The target is an autoinducer binding domain: MNILDSVNYQLVSPKNFSAEQKQFVNKFKETTCLISSQADMILGAKDIHSRHFISTDAYAKLVALPNGYEITDRFDRDMPCEGTAQFADCFIEEDNALLNSGDLHQKKSTLNVHEYSGGIQALVFNKHILKHLPSQSILGTVYSAHEIEITNFFKLMPNYIEEFGIGCSIENVTGTLSVGDKLLTDYEHEVCFLIMMNWDFKQIANFMNKHRPKPRLRVADTIHKCKNRICYKLGLFD

The starting design is a 69-residue minibinder: SDEEEDERDEREQEALTDLGESIFDAYSEARERGELDREQRRLFVALFQFIIRLTARILRRRKRRRRRR

Predicted starting complex, target first:
């Protein structure tokens, strides 16, 4: 009865690990290091607070660390790679949703596109619960990933989005572009995008009226004022 | 009609895909030349994420219409 087994599992913080649970985690670390020496696999684990236990060197290098041992005890916000660290709260939210799902066998897959240490990459992350069967305990999460070659990604983008879903950092985080402590709102970000694609302000207004309807319709001057606000926030002067 | 809406959504999806490819090509070329500063890299990432988010919204809208049929 797998469903009834899940009901009995407890979340256990590392400070409360039994000797058996510590040994299990150490074996996981040793296994991860062995895998890392044999293949460029992205694999690692976090505790129930989303603090990293260990990763392969391949993951550590994605977040600008020299090796997988350096990841130990870091949160996602503590990684040297700013392009991913800025989204740490989204990664933690994903971990918590998995840990609180009530299903030990649930797999969470997400498509992520970020500026990793080597540049902009598209990765599919898979997350699972790290469970210790003898003690009926949840010790954290396990993550793995594989790269989608970014040029091939855009050719098949709708298929990848439907198959894997998009990460919280893409779906929900707004105003993520930060310049001089100023954040663009989601609306400003979208307008900036359309301006960069050389849409005229009337076209943008019409699109935004359709995409983001509101009682008072936008006109070209509305977009012009938004552009000026964006330029001010980004520190761009004519 | 639902059919007209589906056709518009398909055109928008294709346009977003083509745009993503074009922007990535520009990013890659500038990166190879070492011509990207921090602000430009952040802008490119935001553009890619925006394209993906809009495509996901279109796909969800189309999925809801199919369920109503």

Two binder helices lie against a site that includes the target's strand residues Val113, His114, Glu115 and Ile120, a largely hydrophobic helical stretch from Ile150 to Glu162, and a patch around Phe193. Every structure and effect here comes from computed predictions, not measurements.

Each mutant is made from, and compared with, the best design so far, initially the starting design. Substituted residues are always the binder's, and the partners they touch are the target's.

Problem. Thr17 touches Lys155, Glu21 touches Phe154 and Lys155, and Ile52 nestles among Val113, Phe153, Ile161 and Ile170. Which is predicted to bind more strongly, Thr17Pro + Glu21Trp + Ile52Phe or the starting design?

Solution. The starting design, by far. The mutant cannot be placed reliably. Proline may disrupt the helix, or either aromatic ring may crowd the interface.

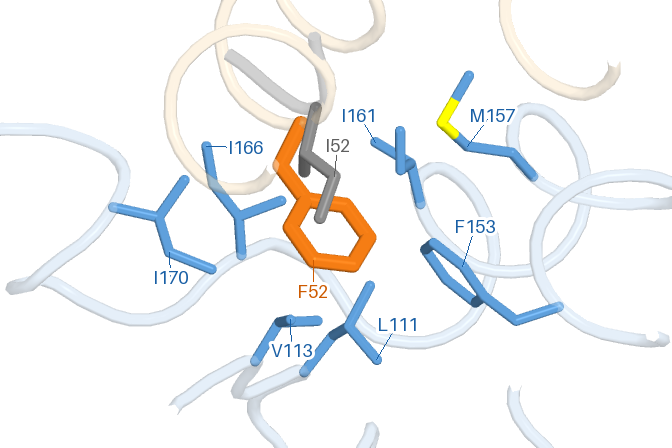
Ile52Phe, overlaid on the earlier pose near Val113, Phe153 and Ile170, with the old side chain gray, the new orange and target residues blue. In every panel, a dashed line is a polar contact in that particular model; the discussion ignores those that don't recur across predictions.

Problem. Arg41 forms a salt bridge with Glu115, Gln49 hydrogen-bonds to His114 and the Val113 backbone, and Ile52 occupies its hydrophobic pocket. Is Arg41Lys + Gln49Val + Ile52Met predicted to hold on more tightly?

Solution. No, its grip loosens greatly, and its position is uncertain. Valine cannot make glutamine's side-chain hydrogen bonds, and methionine may fit the pocket poorly.

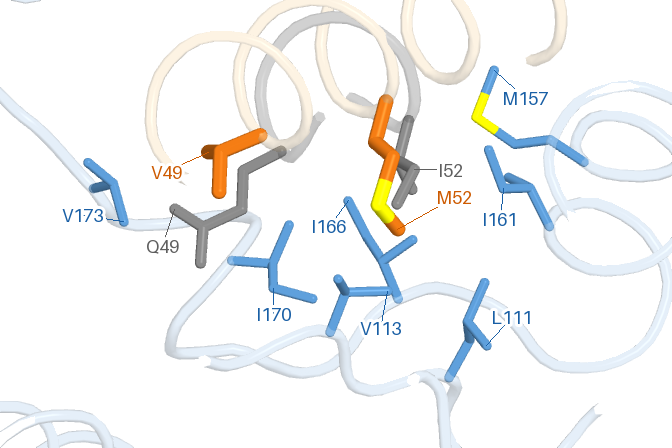
Ile52Met and Gln49Val near Val113, Ile161 and Ile170.

Problem. Leu19 and Phe50 rest against Phe193, while Tyr27 touches Ile120 and hydrogen-bonds to its backbone. Does Leu19Trp + Tyr27Leu + Phe50Met reduce predicted affinity?

Solution. No, it stays about level. Leu27 still touches Ile120, but Trp19 and Met50 find no lasting partners. The lost contacts seem dispensable here, or are offset by the binder's Gln13 reaching Pro158.

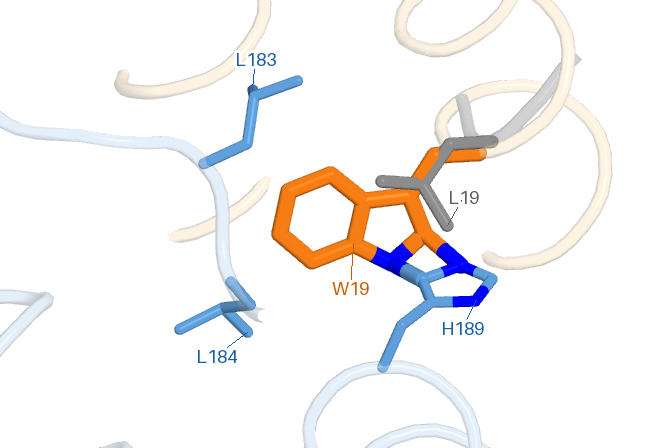
Leu19Trp near Leu183, Leu184 and His189, with the old binder overlaid on the new pose.

Problem. Leu16 grazes Met157, and Arg42 hydrogen-bonds to the Ser178 backbone. Does Leu16Gly + Arg42Trp weaken or strengthen predicted binding?

Solution. It weakens it. Gly16 touches nothing consistently, and Trp42 trades the hydrogen bond for contact with Glu82 and Leu177. That trade, or glycine's tendency to loosen helices, may be responsible.

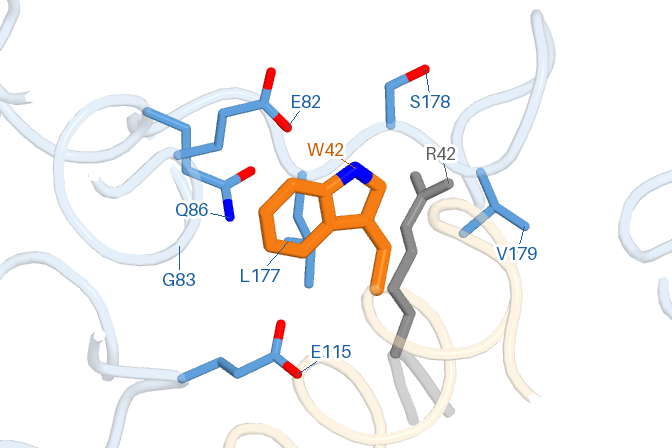
Arg42Trp near Glu82, Leu177 and Ser178.

Problem. Ala46 brushes His189, while Arg53 lies along Ile170 and Glu171, hydrogen-bonding to the Ile170 backbone. How does Ala46Ile + Arg53Ile rank against the starting design?

Solution. The starting design is predicted to bind more strongly. Ile46 reaches Leu177 and Ile53 touches Glu171 and Val173, but these contacts may not repay the loss of arginine's hydrogen bond and its charge beside acidic Glu171.

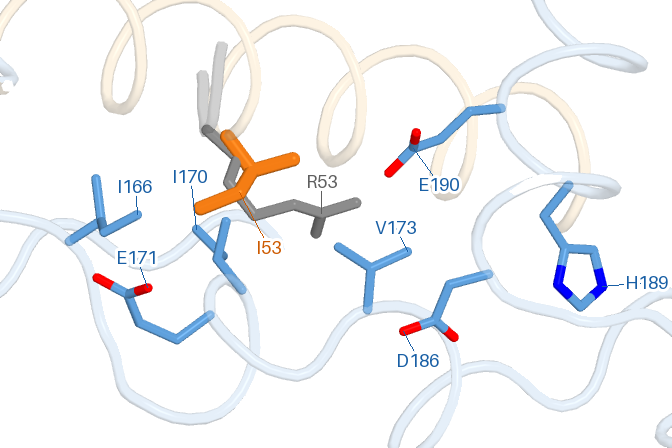
Arg53Ile near Ile170, Glu171 and Val173.

Problem. Glu39 touches Val179, and Gln49 bonds to Val113 and His114. Does Glu39Met + Gln49Val grip the target more tightly?

Solution. No, its predicted grip loosens. Met39 has no regular partner, Val49 keeps only Ile170, and the binder's Arg53 loses its packing. Both mutants with Val49 suffer, suggesting that glutamine's hydrogen bonds matter.

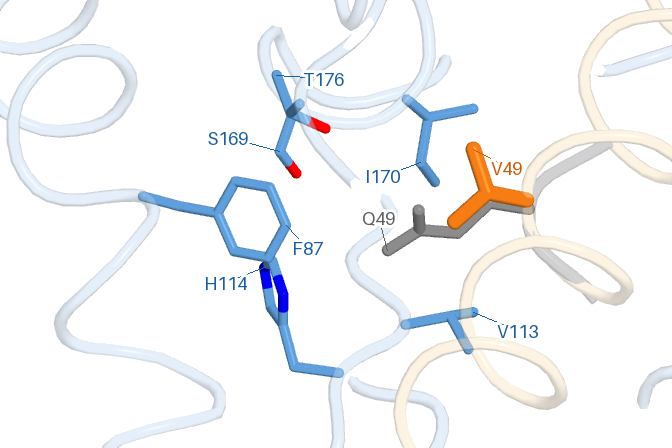
Gln49Val near Val113, His114 and Ile170.

Problem. With Glu39 against Val179 and Phe50 against Phe193, does Glu39Gly + Phe50Trp reduce predicted affinity?

Solution. No, it leaves it much as it is. Gly39 loses Val179, while Trp50 moves to Asp186, His189 and Glu190. Glu39 thus seems expendable, which points further toward Gln49Val in the previous mutant.

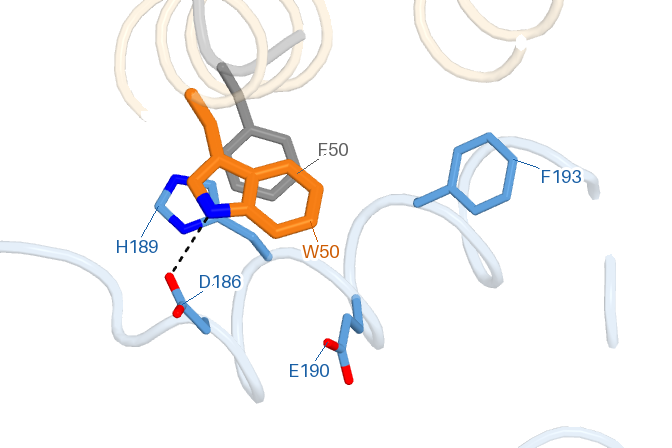
Phe50Trp near Asp186, His189, Glu190 and Phe193.

Problem. Gly20 just reaches Phe154, and Glu21 lies against Phe154 and Lys155. Does Gly20Phe + Glu21Trp weaken or strengthen binding?

Solution. Predicted binding weakens sharply. Phe20 meets Phe153 and Phe154, and Trp21 meets Thr151 and Phe154, but the binder shifts: its Thr17, Val45 and Phe48 lose Lys155, Glu115 and Phe154, respectively. The large rings probably wedge it out of place.

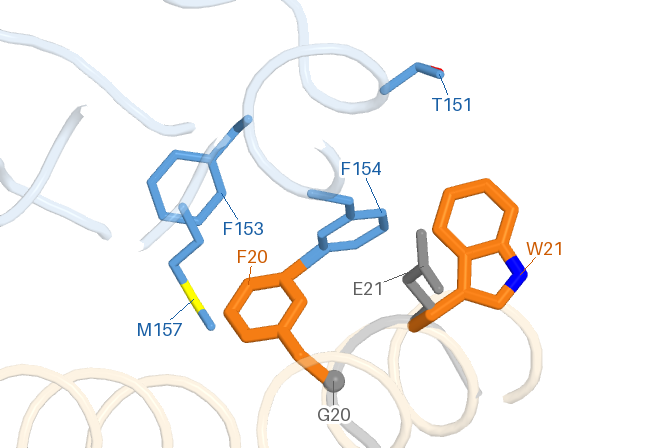
Glu21Trp and Gly20Phe near Thr151, Phe153 and Phe154, with the old binder overlaid on the new pose.

Problem. Thr17 touches Lys155, Arg31 skims Gly118 and Gly119, and Phe50 touches Phe193. Which binds more strongly, Thr17Ser + Arg31Tyr + Phe50Glu or the starting design?

Solution. The mutant is predicted to, and becomes the best design so far. Ser17 hydrogen-bonds to the Phe154 backbone, Tyr31 settles onto Gly119, and Glu50 only brushes Val173, Thr174 and Leu177. The new bond or a flat ring against exposed glycine could explain the gain.

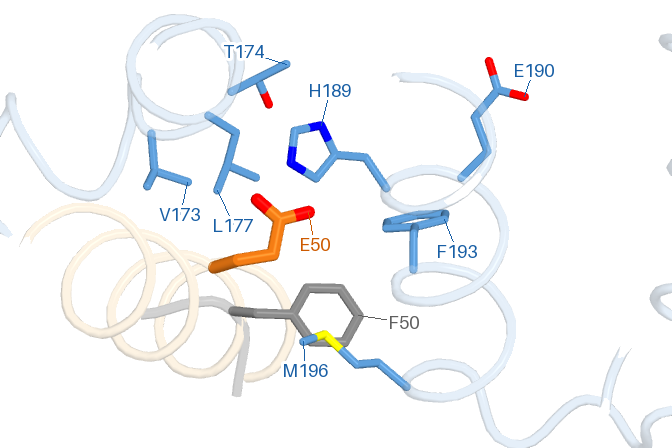
Phe50Glu near Val173, Thr174, Leu177 and Phe193.

Problem. Ile52 contacts Val113, Phe153, Met157, Ile161 and Ile170, while Thr55 contacts Met157, Pro158 and Ile161. Does Ile52Val + Thr55Ala hold on more tightly?

Solution. No, the modelled grip is far looser. Val52 loses Val113 and Met157, and Ala55 keeps only Met157. Shrinking both neighbors probably leaves this hydrophobic surface underfilled.

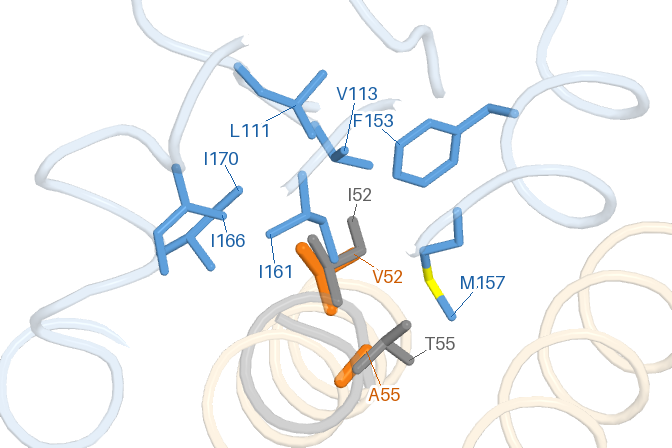
Ile52Val and Thr55Ala near Val113, Met157 and Ile161.

Problem. Neither Glu12 nor Phe44 touches the target consistently. Does Glu12Lys + Phe44Tyr reduce predicted affinity?

Solution. No, it raises it, and both substitutions are kept. The binder shifts, Lys12 hydrogen-bonds to His189, Tyr44 grazes Ile120 and Trp199, and the binder's Glu50 reaches Phe193. Lysine may suit the acidic surroundings of His189 better than glutamate does.

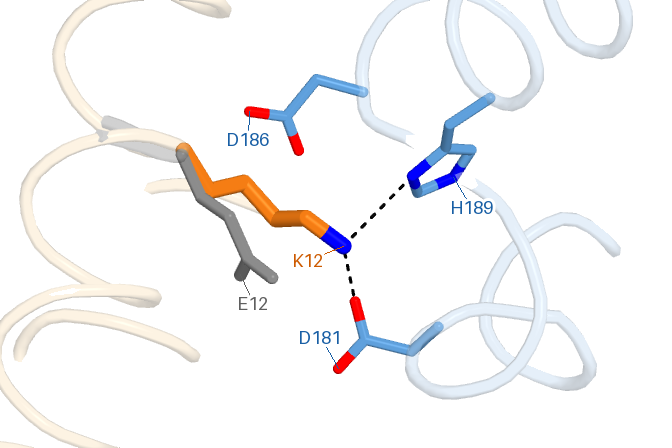
Glu12Lys near Asp181, Asp186 and His189, with the old binder overlaid on the new pose.

Problem. Leu43 lightly touches Met197, and Ile52 sits among Val113, Phe153, Ile161 and Ile170. Does Leu43Ser + Ile52Lys weaken or strengthen predicted binding?

Solution. It weakens it greatly, leaving no trustworthy placement. Burying lysine's charge in a hydrophobic pocket is the likelier cause.

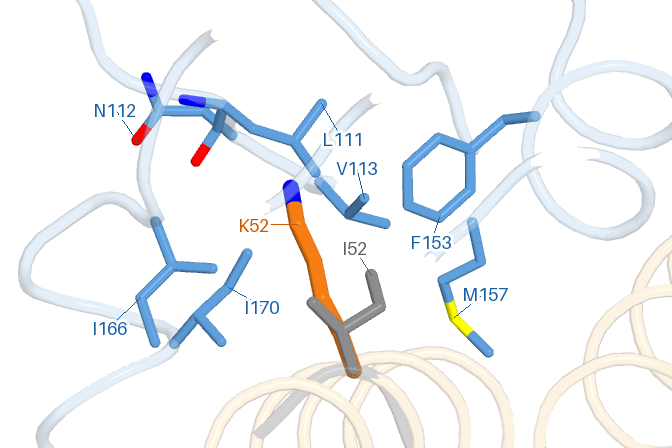
Ile52Lys, overlaid on the earlier pose near Val113, Phe153 and Ile170.

Problem. Leu19 contacts Glu190, Phe207 and His211, Leu43 grazes Met197, Glu50 touches Phe193, and Ala56 touches Ile166. How does Leu19Val + Leu43Ile + Glu50Met + Ala56Gly rank against the best design so far?

Solution. Its predicted binding is far weaker. The binder shifts, and Met50 keeps Phe193, but Val19 and Gly56 make only glancing contacts and Ile43 none that last. Valine's shorter reach or glycine's flexibility may contribute.

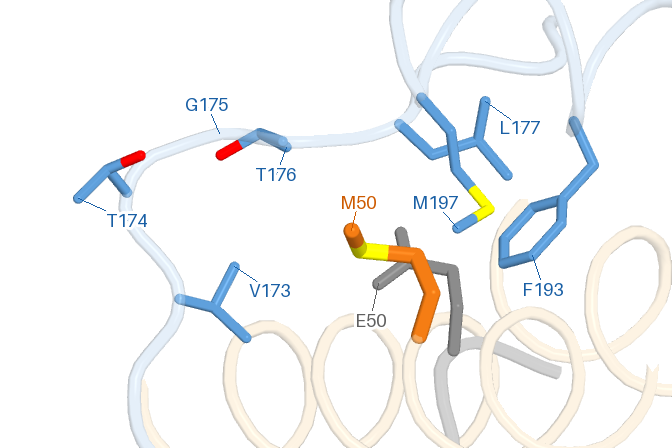
Glu50Met near Val173, Phe193 and Met197.

Problem. Glu21 touches Lys155, Leu47 touches Phe193 and Met197, Phe48 touches Ile120 and Phe154, and Thr55 touches Met157 and Ile161. Does Glu21Ile + Leu47Ala + Phe48Leu + Thr55Ala hold on more tightly?

Solution. Yes, by prediction, and all are carried forward. Ile21 spans Thr151, Phe154 and Lys155, perhaps adding hydrophobic contact without tryptophan's bulk. Ala47 and Leu48 keep their partners, Ala55 keeps Met157, and the binder's Tyr27 gains a hydrogen bond to Glu115. Since Ala55 is tolerated here, Ile52Val looks the likelier cause of that earlier pair's loss.

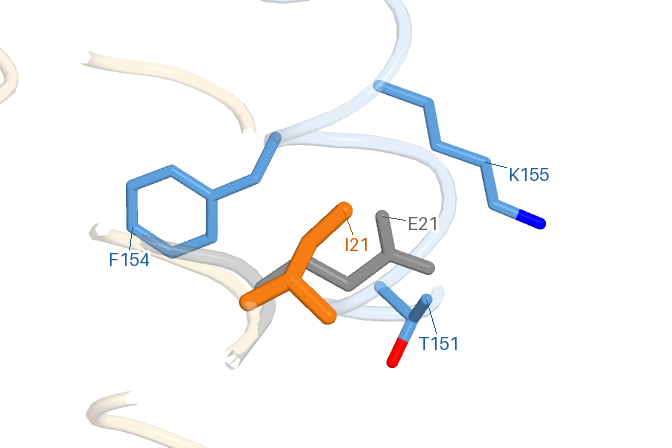
Glu21Ile near Thr151, Phe154 and Lys155, with the old binder overlaid on the new pose.

Problem. Asp18 has no regular partner, Leu19 touches Phe207, Phe24 touches Ile120 and Ile150, and Leu43 skims Met196 and Met197. Does Asp18Ser + Leu19Glu + Phe24Tyr + Leu43Ala reduce predicted affinity?

Solution. Yes, greatly, and the mutant's placement is unreliable. A charge at 19 or a hydroxyl at 24 may sit badly against hydrophobic partners.

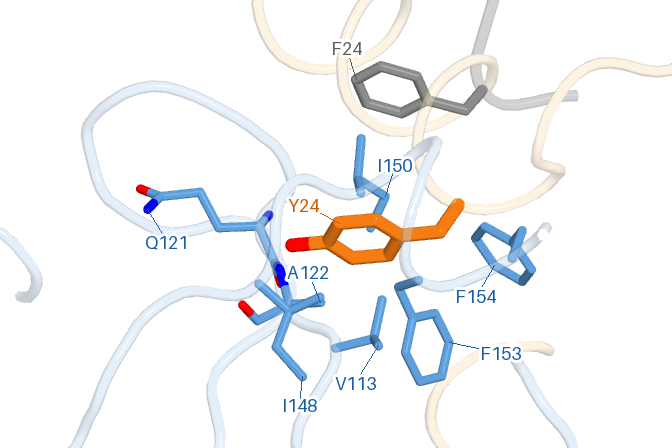
Phe24Tyr, overlaid on the earlier pose near Ile150, Phe153 and Phe154.

Problem. Leu19 touches Phe207, Leu43 skims Met196 and Met197, and Ala46 has no lasting contact. Does Leu19Phe + Leu43Ile + Ala46His weaken or strengthen predicted binding?

Solution. Neither; it holds steady, and the substitutions are dropped. Phe19 adds Glu190, Phe193 and Leu194, Ile43 meets Met197, and His46 meets Val173. The contacts do not explain why no gain follows.

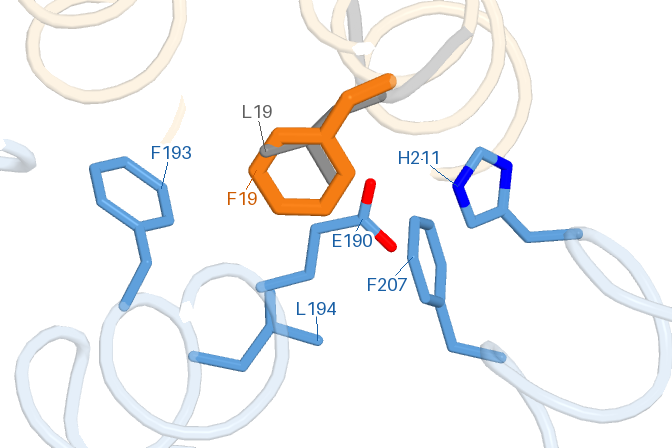
Leu19Phe near Phe193, Leu194 and Phe207, with the old binder overlaid on the new pose.

The best design overall combines Glu12Lys + Thr17Ser + Glu21Ile + Arg31Tyr + Phe44Tyr + Leu47Ala + Phe48Leu + Phe50Glu + Thr55Ala. Its interface is modelled with confidence, and it is predicted to bind far better than the start: SDEEEDERDERKQEALSDLGISIFDAYSEAYERGELDREQRRLYVAALQEIIRLAARILRRRKRRRRRR

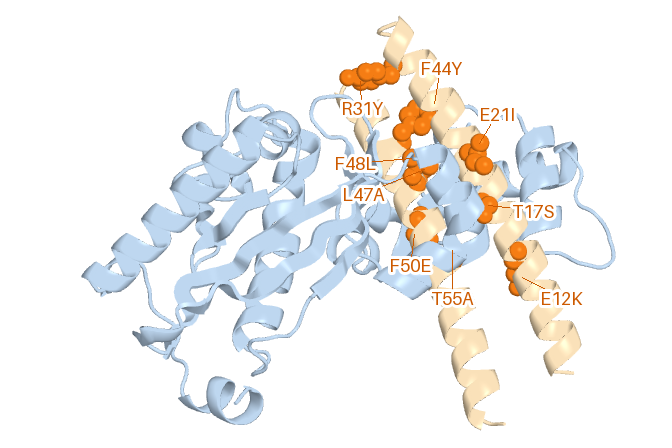
The whole final complex, with the target pale blue, the binder pale orange and side chains that differ from the start as orange spheres.

No substitution was tested alone, so individual roles remain inferences. The predictions favor isoleucine at binder position 52, filling the target's pocket around Val113, Phe153, Ile161 and Ile170; every mutant replacing it fares far worse. Around it they favor hydrophobic Ile21 and Leu48 against Phe154, and Phe24 against Ile120 and Ile150. They also favor polar anchors: Gln49 to the Val113 backbone, Ser17 to the Phe154 backbone, and Arg41 to Glu115, with Arg53 beside Glu171. Alanine suffices at 47 and 55, while 39 and 50 appear more forgiving. The predictions argue against large rings at 20 and 21, charge at 52, short or charged side chains at 19, and trading the hydrogen bonds of Gln49 or Arg53 for hydrophobic contact.